User: What is the target?

Advisor: It is a HypC/HybG/HupF family hydrogenase formation chaperone from an unclassified Cellulomonas, possibly just one domain of it. The binder is an antibody Fv with a heavy chain (HC) and a light chain (LC).

User: Here are the starting sequences.

Target: MCLGEVGRVVELRRGGWARVHTADRTVAVSLVTLDAPVEVGDWVVMHAGFALDRLSVAEAQDALALRAGLSPAATAAPRTPLEGSA

Binder: VH: QVQLQQPGTELVKPGASVKLSCKASGYTFTDYLMHWVKQRPGQGLEWIGHILPSKGLTNYNEKFKRMATLTVDKSSSTAYMQLSSLTSEDSAVYYCARTKEEHYNIIAYWGQGTSVTVSS VL: EIQMTQTTSSLSASLGDRVTISCRASQDIDDNLNWYQQKPDGTVKLLIYYASKLQSGVPSRFSGSGSGTDYSLTISNLEQEDIATYFCQQHDDIQLTFGGGTKLEIK

Where is the site?

Advisor: It covers target strands carrying W17, R19, V27 to S30 and F50, plus loop residues T33, A48 and G49. Numbering is sequential along each chain, without an antibody scheme. All structures and binding outcomes here are computed, not measured. Each step is compared with the baseline, the best design so far, and its substitutions are kept only if it does better.

User: What happens with HC Y104H, LC S52D and LC D92E?

Advisor: Predicted binding is stronger, and all three enter the baseline. In LC CDR3, D92 forms a salt bridge with target R19. The longer E92 keeps it, adds packing and a backbone hydrogen bond there, and also pairs with target R13, which plausibly explains the gain. In HC CDR3, histidine keeps target A48 but loses tyrosine's contacts with V27, A28 and G49. LC 52 makes no lasting contact either way.

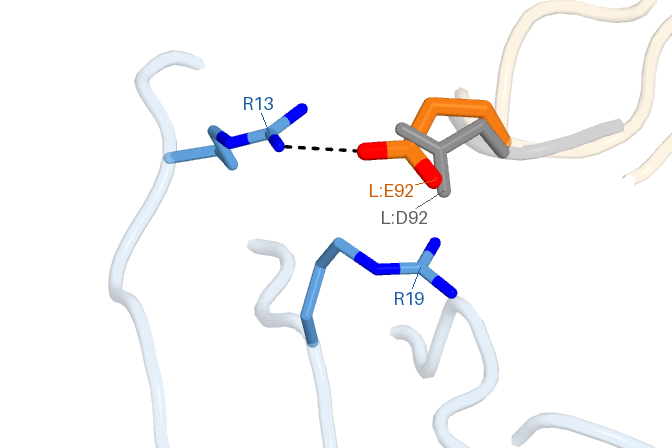
LC D92E beside target R13 and R19, with the old side chain gray, the new one orange and target residues blue. Each close-up shows one of several predicted models, with close polar atoms joined by dashes; only those that persist from model to model count as bonds in the text.

User: And HC L57Y with LC I94D?

Advisor: Predicted affinity decreases sharply, and no reliable complex emerges. In the baseline, L57 in HC CDR2 rests against target T33 and F50, and I94 in LC CDR3 against W17, V29 and S30. Burying a charge on that largely nonpolar patch is probably costly, though the tyrosine may also contribute.

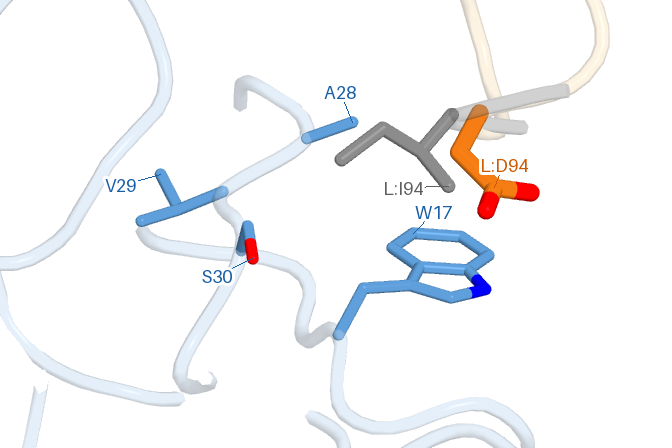
LC I94D with target W17, A28, V29 and S30.

User: What about HC K55L and HC K100H?

Advisor: This variant is predicted to bind more tightly and becomes the baseline. In CDR2, K55 lies against target L52, which leucine only grazes. Position 100 in CDR3 has no consistent contact before or after. The contacts don't explain the gain, although shedding positive charge might suit an arginine-bearing site.

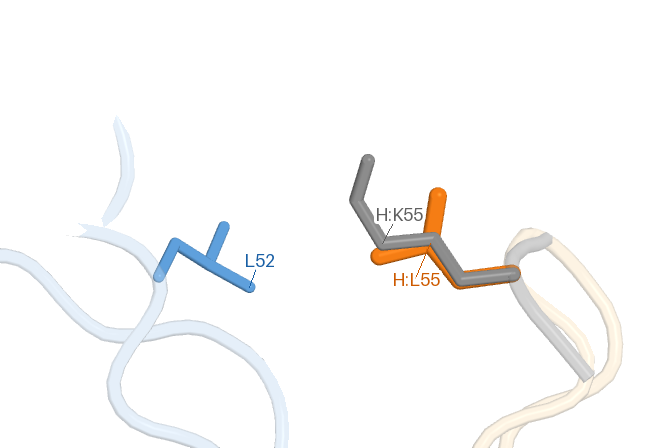
HC K55L near target L52.

User: How do HC H104W and LC I94S fare?

Advisor: Predicted binding is weaker. Tryptophan extends the contact from target A48 to V27 and G49, while serine keeps W17 but loses S30. Nearby, HC N59 gains target W17 and LC D93 trades it for a salt bridge with R13, and LC E92 stops packing against R19. The small serine may leave its patch underfilled, but the two effects can't be separated.

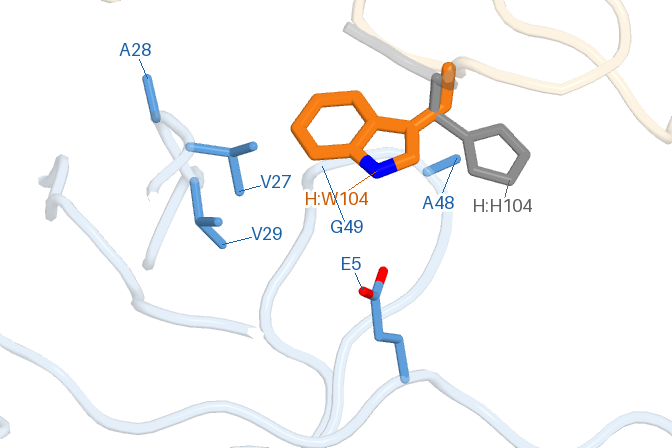
HC H104W among target E5, V27, A28, V29, A48 and G49.

User: Next, HC S54Y and HC N105L?

Advisor: Predicted affinity decreases. In CDR2, position 54 goes from brushing target H47 to lying against M1. In CDR3, position 105 goes from brushing V27 to lying against A28. HC H104 gains contacts too, but HC N59 loses its hydrogen bond to target S30. The added packing may not repay that loss.

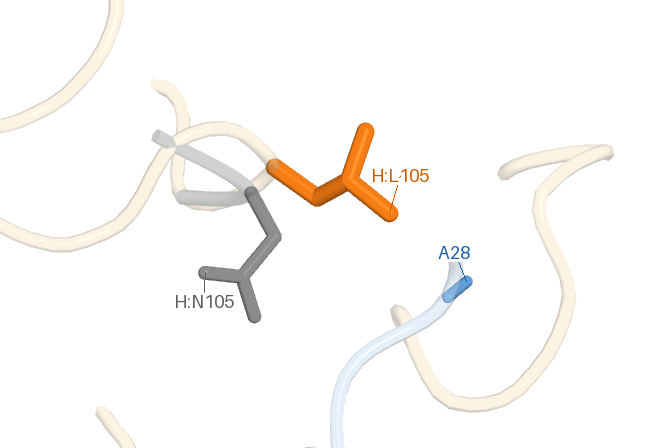
HC N105L at target A28, with the old binder overlaid on the new pose.

User: What do HC D31G and LC I94T do?

Advisor: The design is predicted to bind much more weakly. Position 31 in HC CDR1 only skims target H47 in either form. Threonine, like serine, keeps target W17 but loses S30, and W17 again exchanges LC D93 for HC N59. A smaller polar residue may fit poorly here, though glycine could also loosen CDR1.

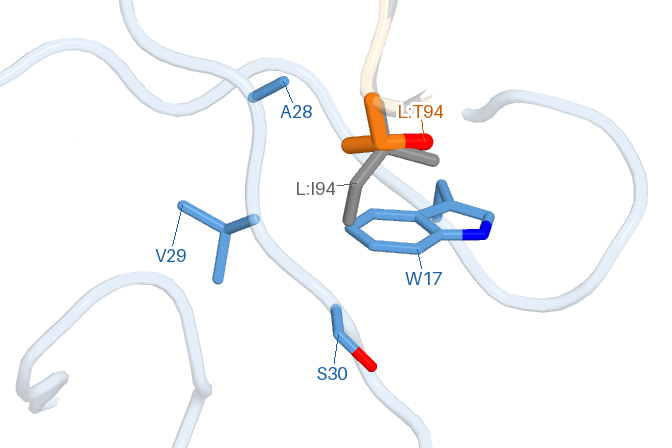
LC I94T beside target W17, A28, V29 and S30.

User: And LC K53E, LC E92D and LC I94Y?

Advisor: Predicted binding is far weaker. E53 in CDR2 gains a salt bridge with target R25, where lysine had no stable contact. Y94 adds target A28, V29 and a hydrogen bond to the G49 backbone. D92 keeps both salt bridges but loses glutamate's packing and backbone hydrogen bond at R19. That loss or crowding by tyrosine might outweigh the new contacts.

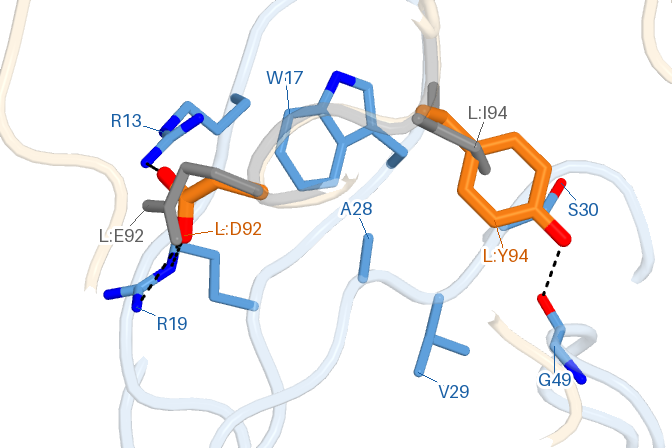
LC I94Y and E92D with target R13, W17, R19, A28, V29, S30 and G49.

User: What about HC L33F with LC I94L?

Advisor: There is a large decrease in predicted affinity, and the binder's placement becomes uncertain. L33 in HC CDR1 normally sits against target A48, where a ring may not fit. Leucine keeps isoleucine's nonpolar character but moves its branch point, so shape could matter against target W17 and S30 too.

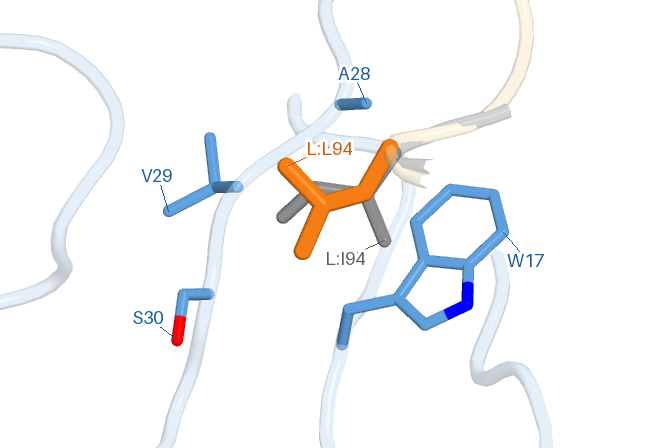
LC I94L near target W17, A28, V29 and S30, with the variant overlaid on the earlier pose.

User: How about HC L52Y and HC L55F?

Advisor: The pair is predicted to bind far more weakly. In CDR2, Y52 retains leucine's contacts with target H47, A48 and F50 and adds a hydrogen bond to H47. F55, like L55, only grazes target L52. These contacts leave the drop unexplained, though two rings might strain the loop.

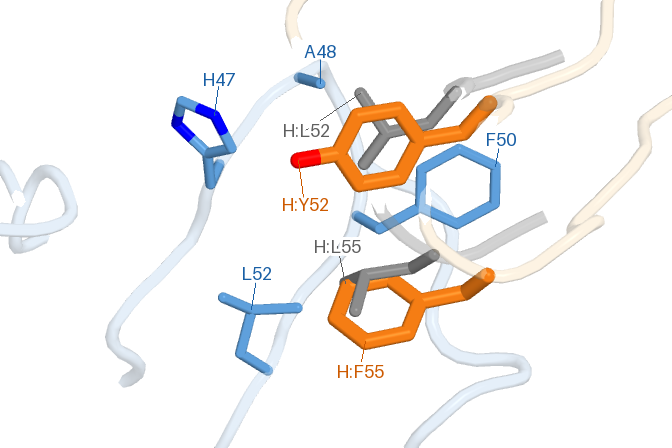
HC L52Y and L55F with target H47, A48, F50 and L52.

User: What follows from HC H104F and LC H91F?

Advisor: Predicted affinity increases, and both join the baseline. F104 covers target V27 and G49 as well as A48, and a nonpolar ring plausibly suits that surface. Position 91 in LC CDR3 just brushes target R19 and A28 before and after. The visible gain is at HC 104, but neither substitution is tested alone.

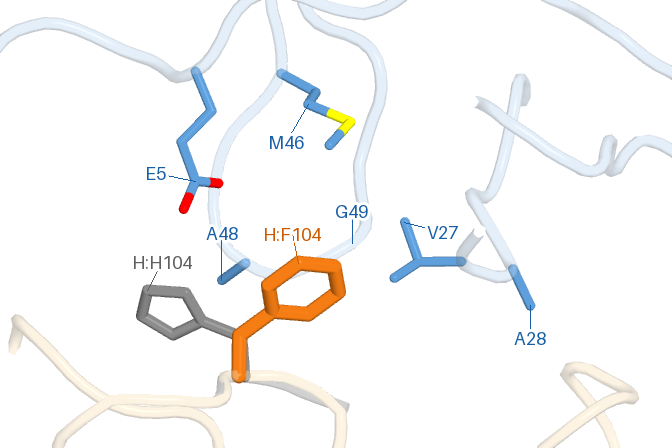
HC H104F among target E5, V27, A28, M46, A48 and G49.

User: And HC L52W, HC F104Y and LC I94D?

Advisor: Predicted binding is much weaker, with no dependable model of the complex. Tryptophan may overfill leucine's space at target H47, A48 and F50, and aspartate again puts charge beside W17. Tyrosine at HC 104 is a less likely cause, since it lies against target V27, A48 and G49 in the starting design.

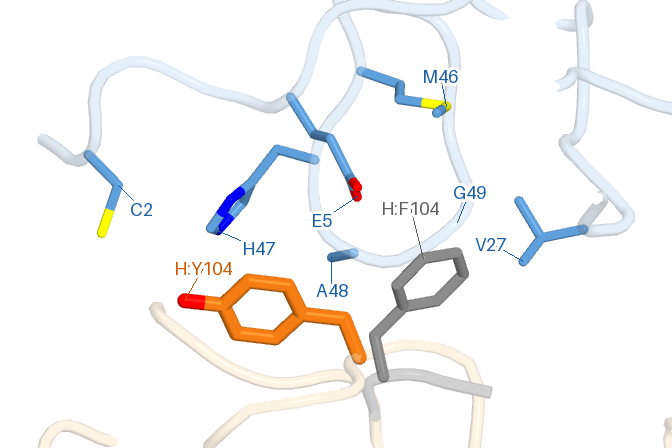
HC F104Y with target C2, E5, V27, M46, H47, A48 and G49.

User: What of HC L33G, HC S54T and HC T58N?

Advisor: Predicted affinity decreases steeply, and the docking is unresolved. Glycine removes the side chain that meets target A48. In CDR2, S54 and T58 only skim target H47 and F50 respectively, so losing the leucine seems the likeliest cause.

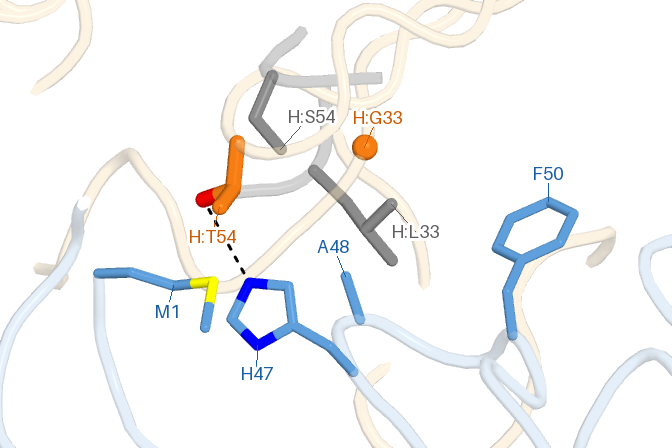
HC S54T and L33G near target M1, H47, A48 and F50.

User: Next, HC H50V with LC Y50D?

Advisor: This design is predicted to bind much more weakly. Both CDR2 positions lose their partners: target F50 for HC H50, and target R25 for LC Y50. LC D93 gains a hydrogen bond to target W17, but aspartate forms no salt bridge with R25. The shorter side chains probably lack the rings' reach.

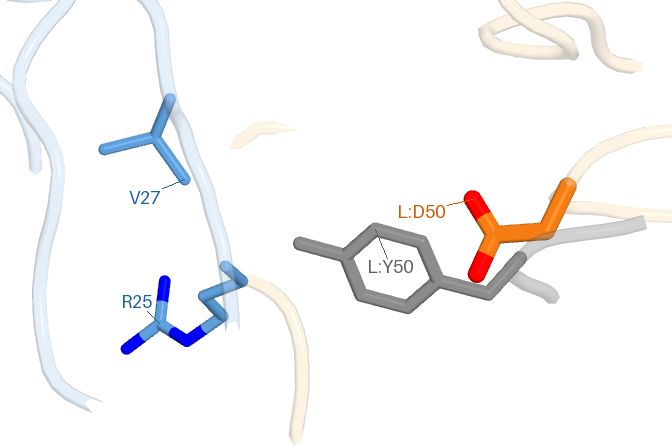
LC Y50D near target R25 and V27.

User: And HC N59Y with LC Y50L?

Advisor: Predicted binding is far weaker, and the binder shifts position. In HC CDR2, tyrosine loses asparagine's hydrogen bond to target S30 and its contact with F50. LC 50 moves from target R25 to W17. HC L52 loses target H47, and LC E92 loses its R13 salt bridge and backbone hydrogen bond to R19. The bulky tyrosine may force this rearrangement.

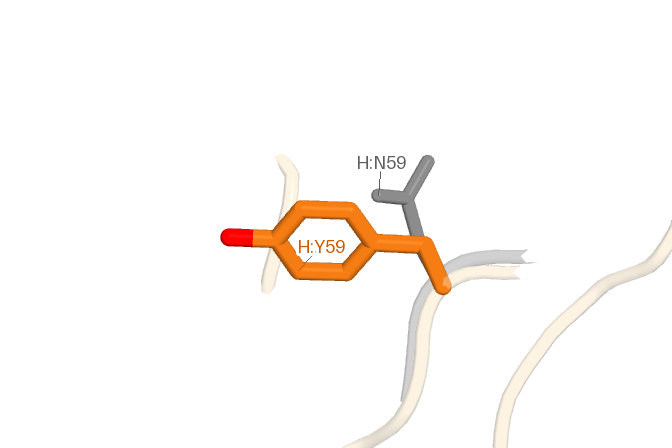
HC N59Y with the old binder overlaid on the new pose, and no target residue close enough to draw.

User: What happens with HC L33F and HC T58R?

Advisor: Predicted affinity decreases greatly, and no trustworthy arrangement is found. T58 only brushes target F50, whereas L33 sits directly against A48. Both variants carrying F33 behave this way, which suggests limited room, although each has a second substitution.

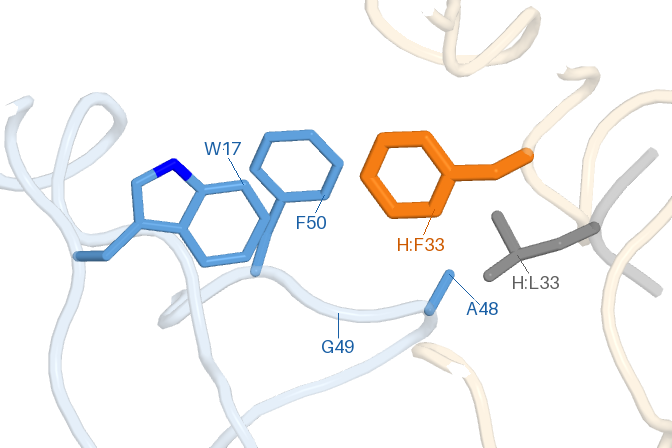
HC L33F beside target W17, A48, G49 and F50.

User: How do HC L57F and LC Y50E fare?

Advisor: The variant is predicted to bind far more weakly. F57 keeps leucine's contacts with target T33 and F50, while E50 loses R25. LC D93 gains a hydrogen bond to target W17, and LC I94 adds A28 and V29. As with aspartate, an acid seems a poor replacement for a ring lying against the arginine.

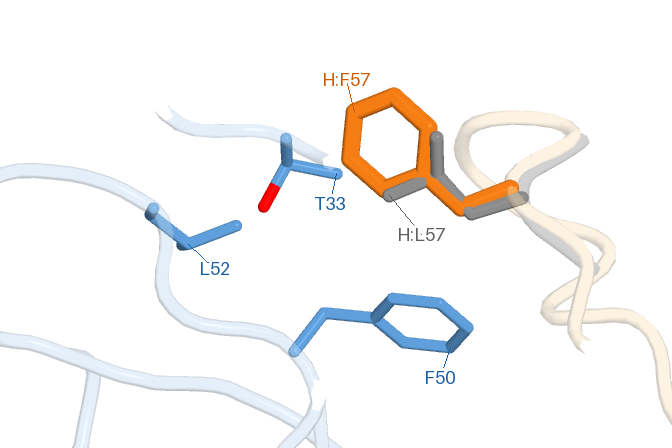
HC L57F with target T33, F50 and L52.

User: Which design is best overall?

Advisor: It carries HC K55L, K100H and Y104F with LC S52D, H91F and D92E. It is predicted to bind far more tightly than the start, with a confidently modelled interface in which HC L55 meets target M1.

Final design: VH: QVQLQQPGTELVKPGASVKLSCKASGYTFTDYLMHWVKQRPGQGLEWIGHILPSLGLTNYNEKFKRMATLTVDKSSSTAYMQLSSLTSEDSAVYYCARTHEEHFNIIAYWGQGTSVTVSS VL: EIQMTQTTSSLSASLGDRVTISCRASQDIDDNLNWYQQKPDGTVKLLIYYADKLQSGVPSRFSGSGSGTDYSLTISNLEQEDIATYFCQQFEDIQLTFGGGTKLEIK

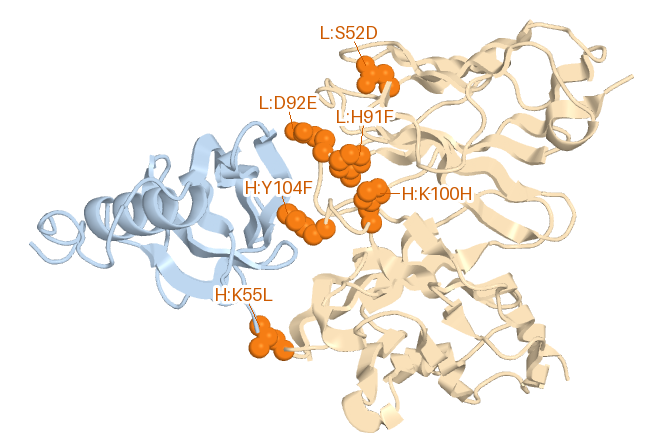
The final complex, with the target pale blue, the binder pale orange and side chains that differ from the start as orange spheres.

User: What does this target want from a binder?

Advisor: The predictions favor compact nonpolar side chains around target A48 and F50: leucines at HC 33, 52 and 57. HC H50 and N59 also hold target F50, and the asparagine hydrogen-bonds to S30. Phenylalanine at HC 104 covers target V27, A48 and G49.

On the LC, they favor glutamate at 92 to engage target R13 and R19, tyrosine at 50 against R25, and D93 and I94 against W17.

They disfavor larger rings in place of those three leucines or HC N59, shrinking HC L33 or H50, and replacing LC Y50 or I94. Extra contacts alone do not ensure stronger predicted binding. Because substitutions always come in groups, each single-position preference remains an inference.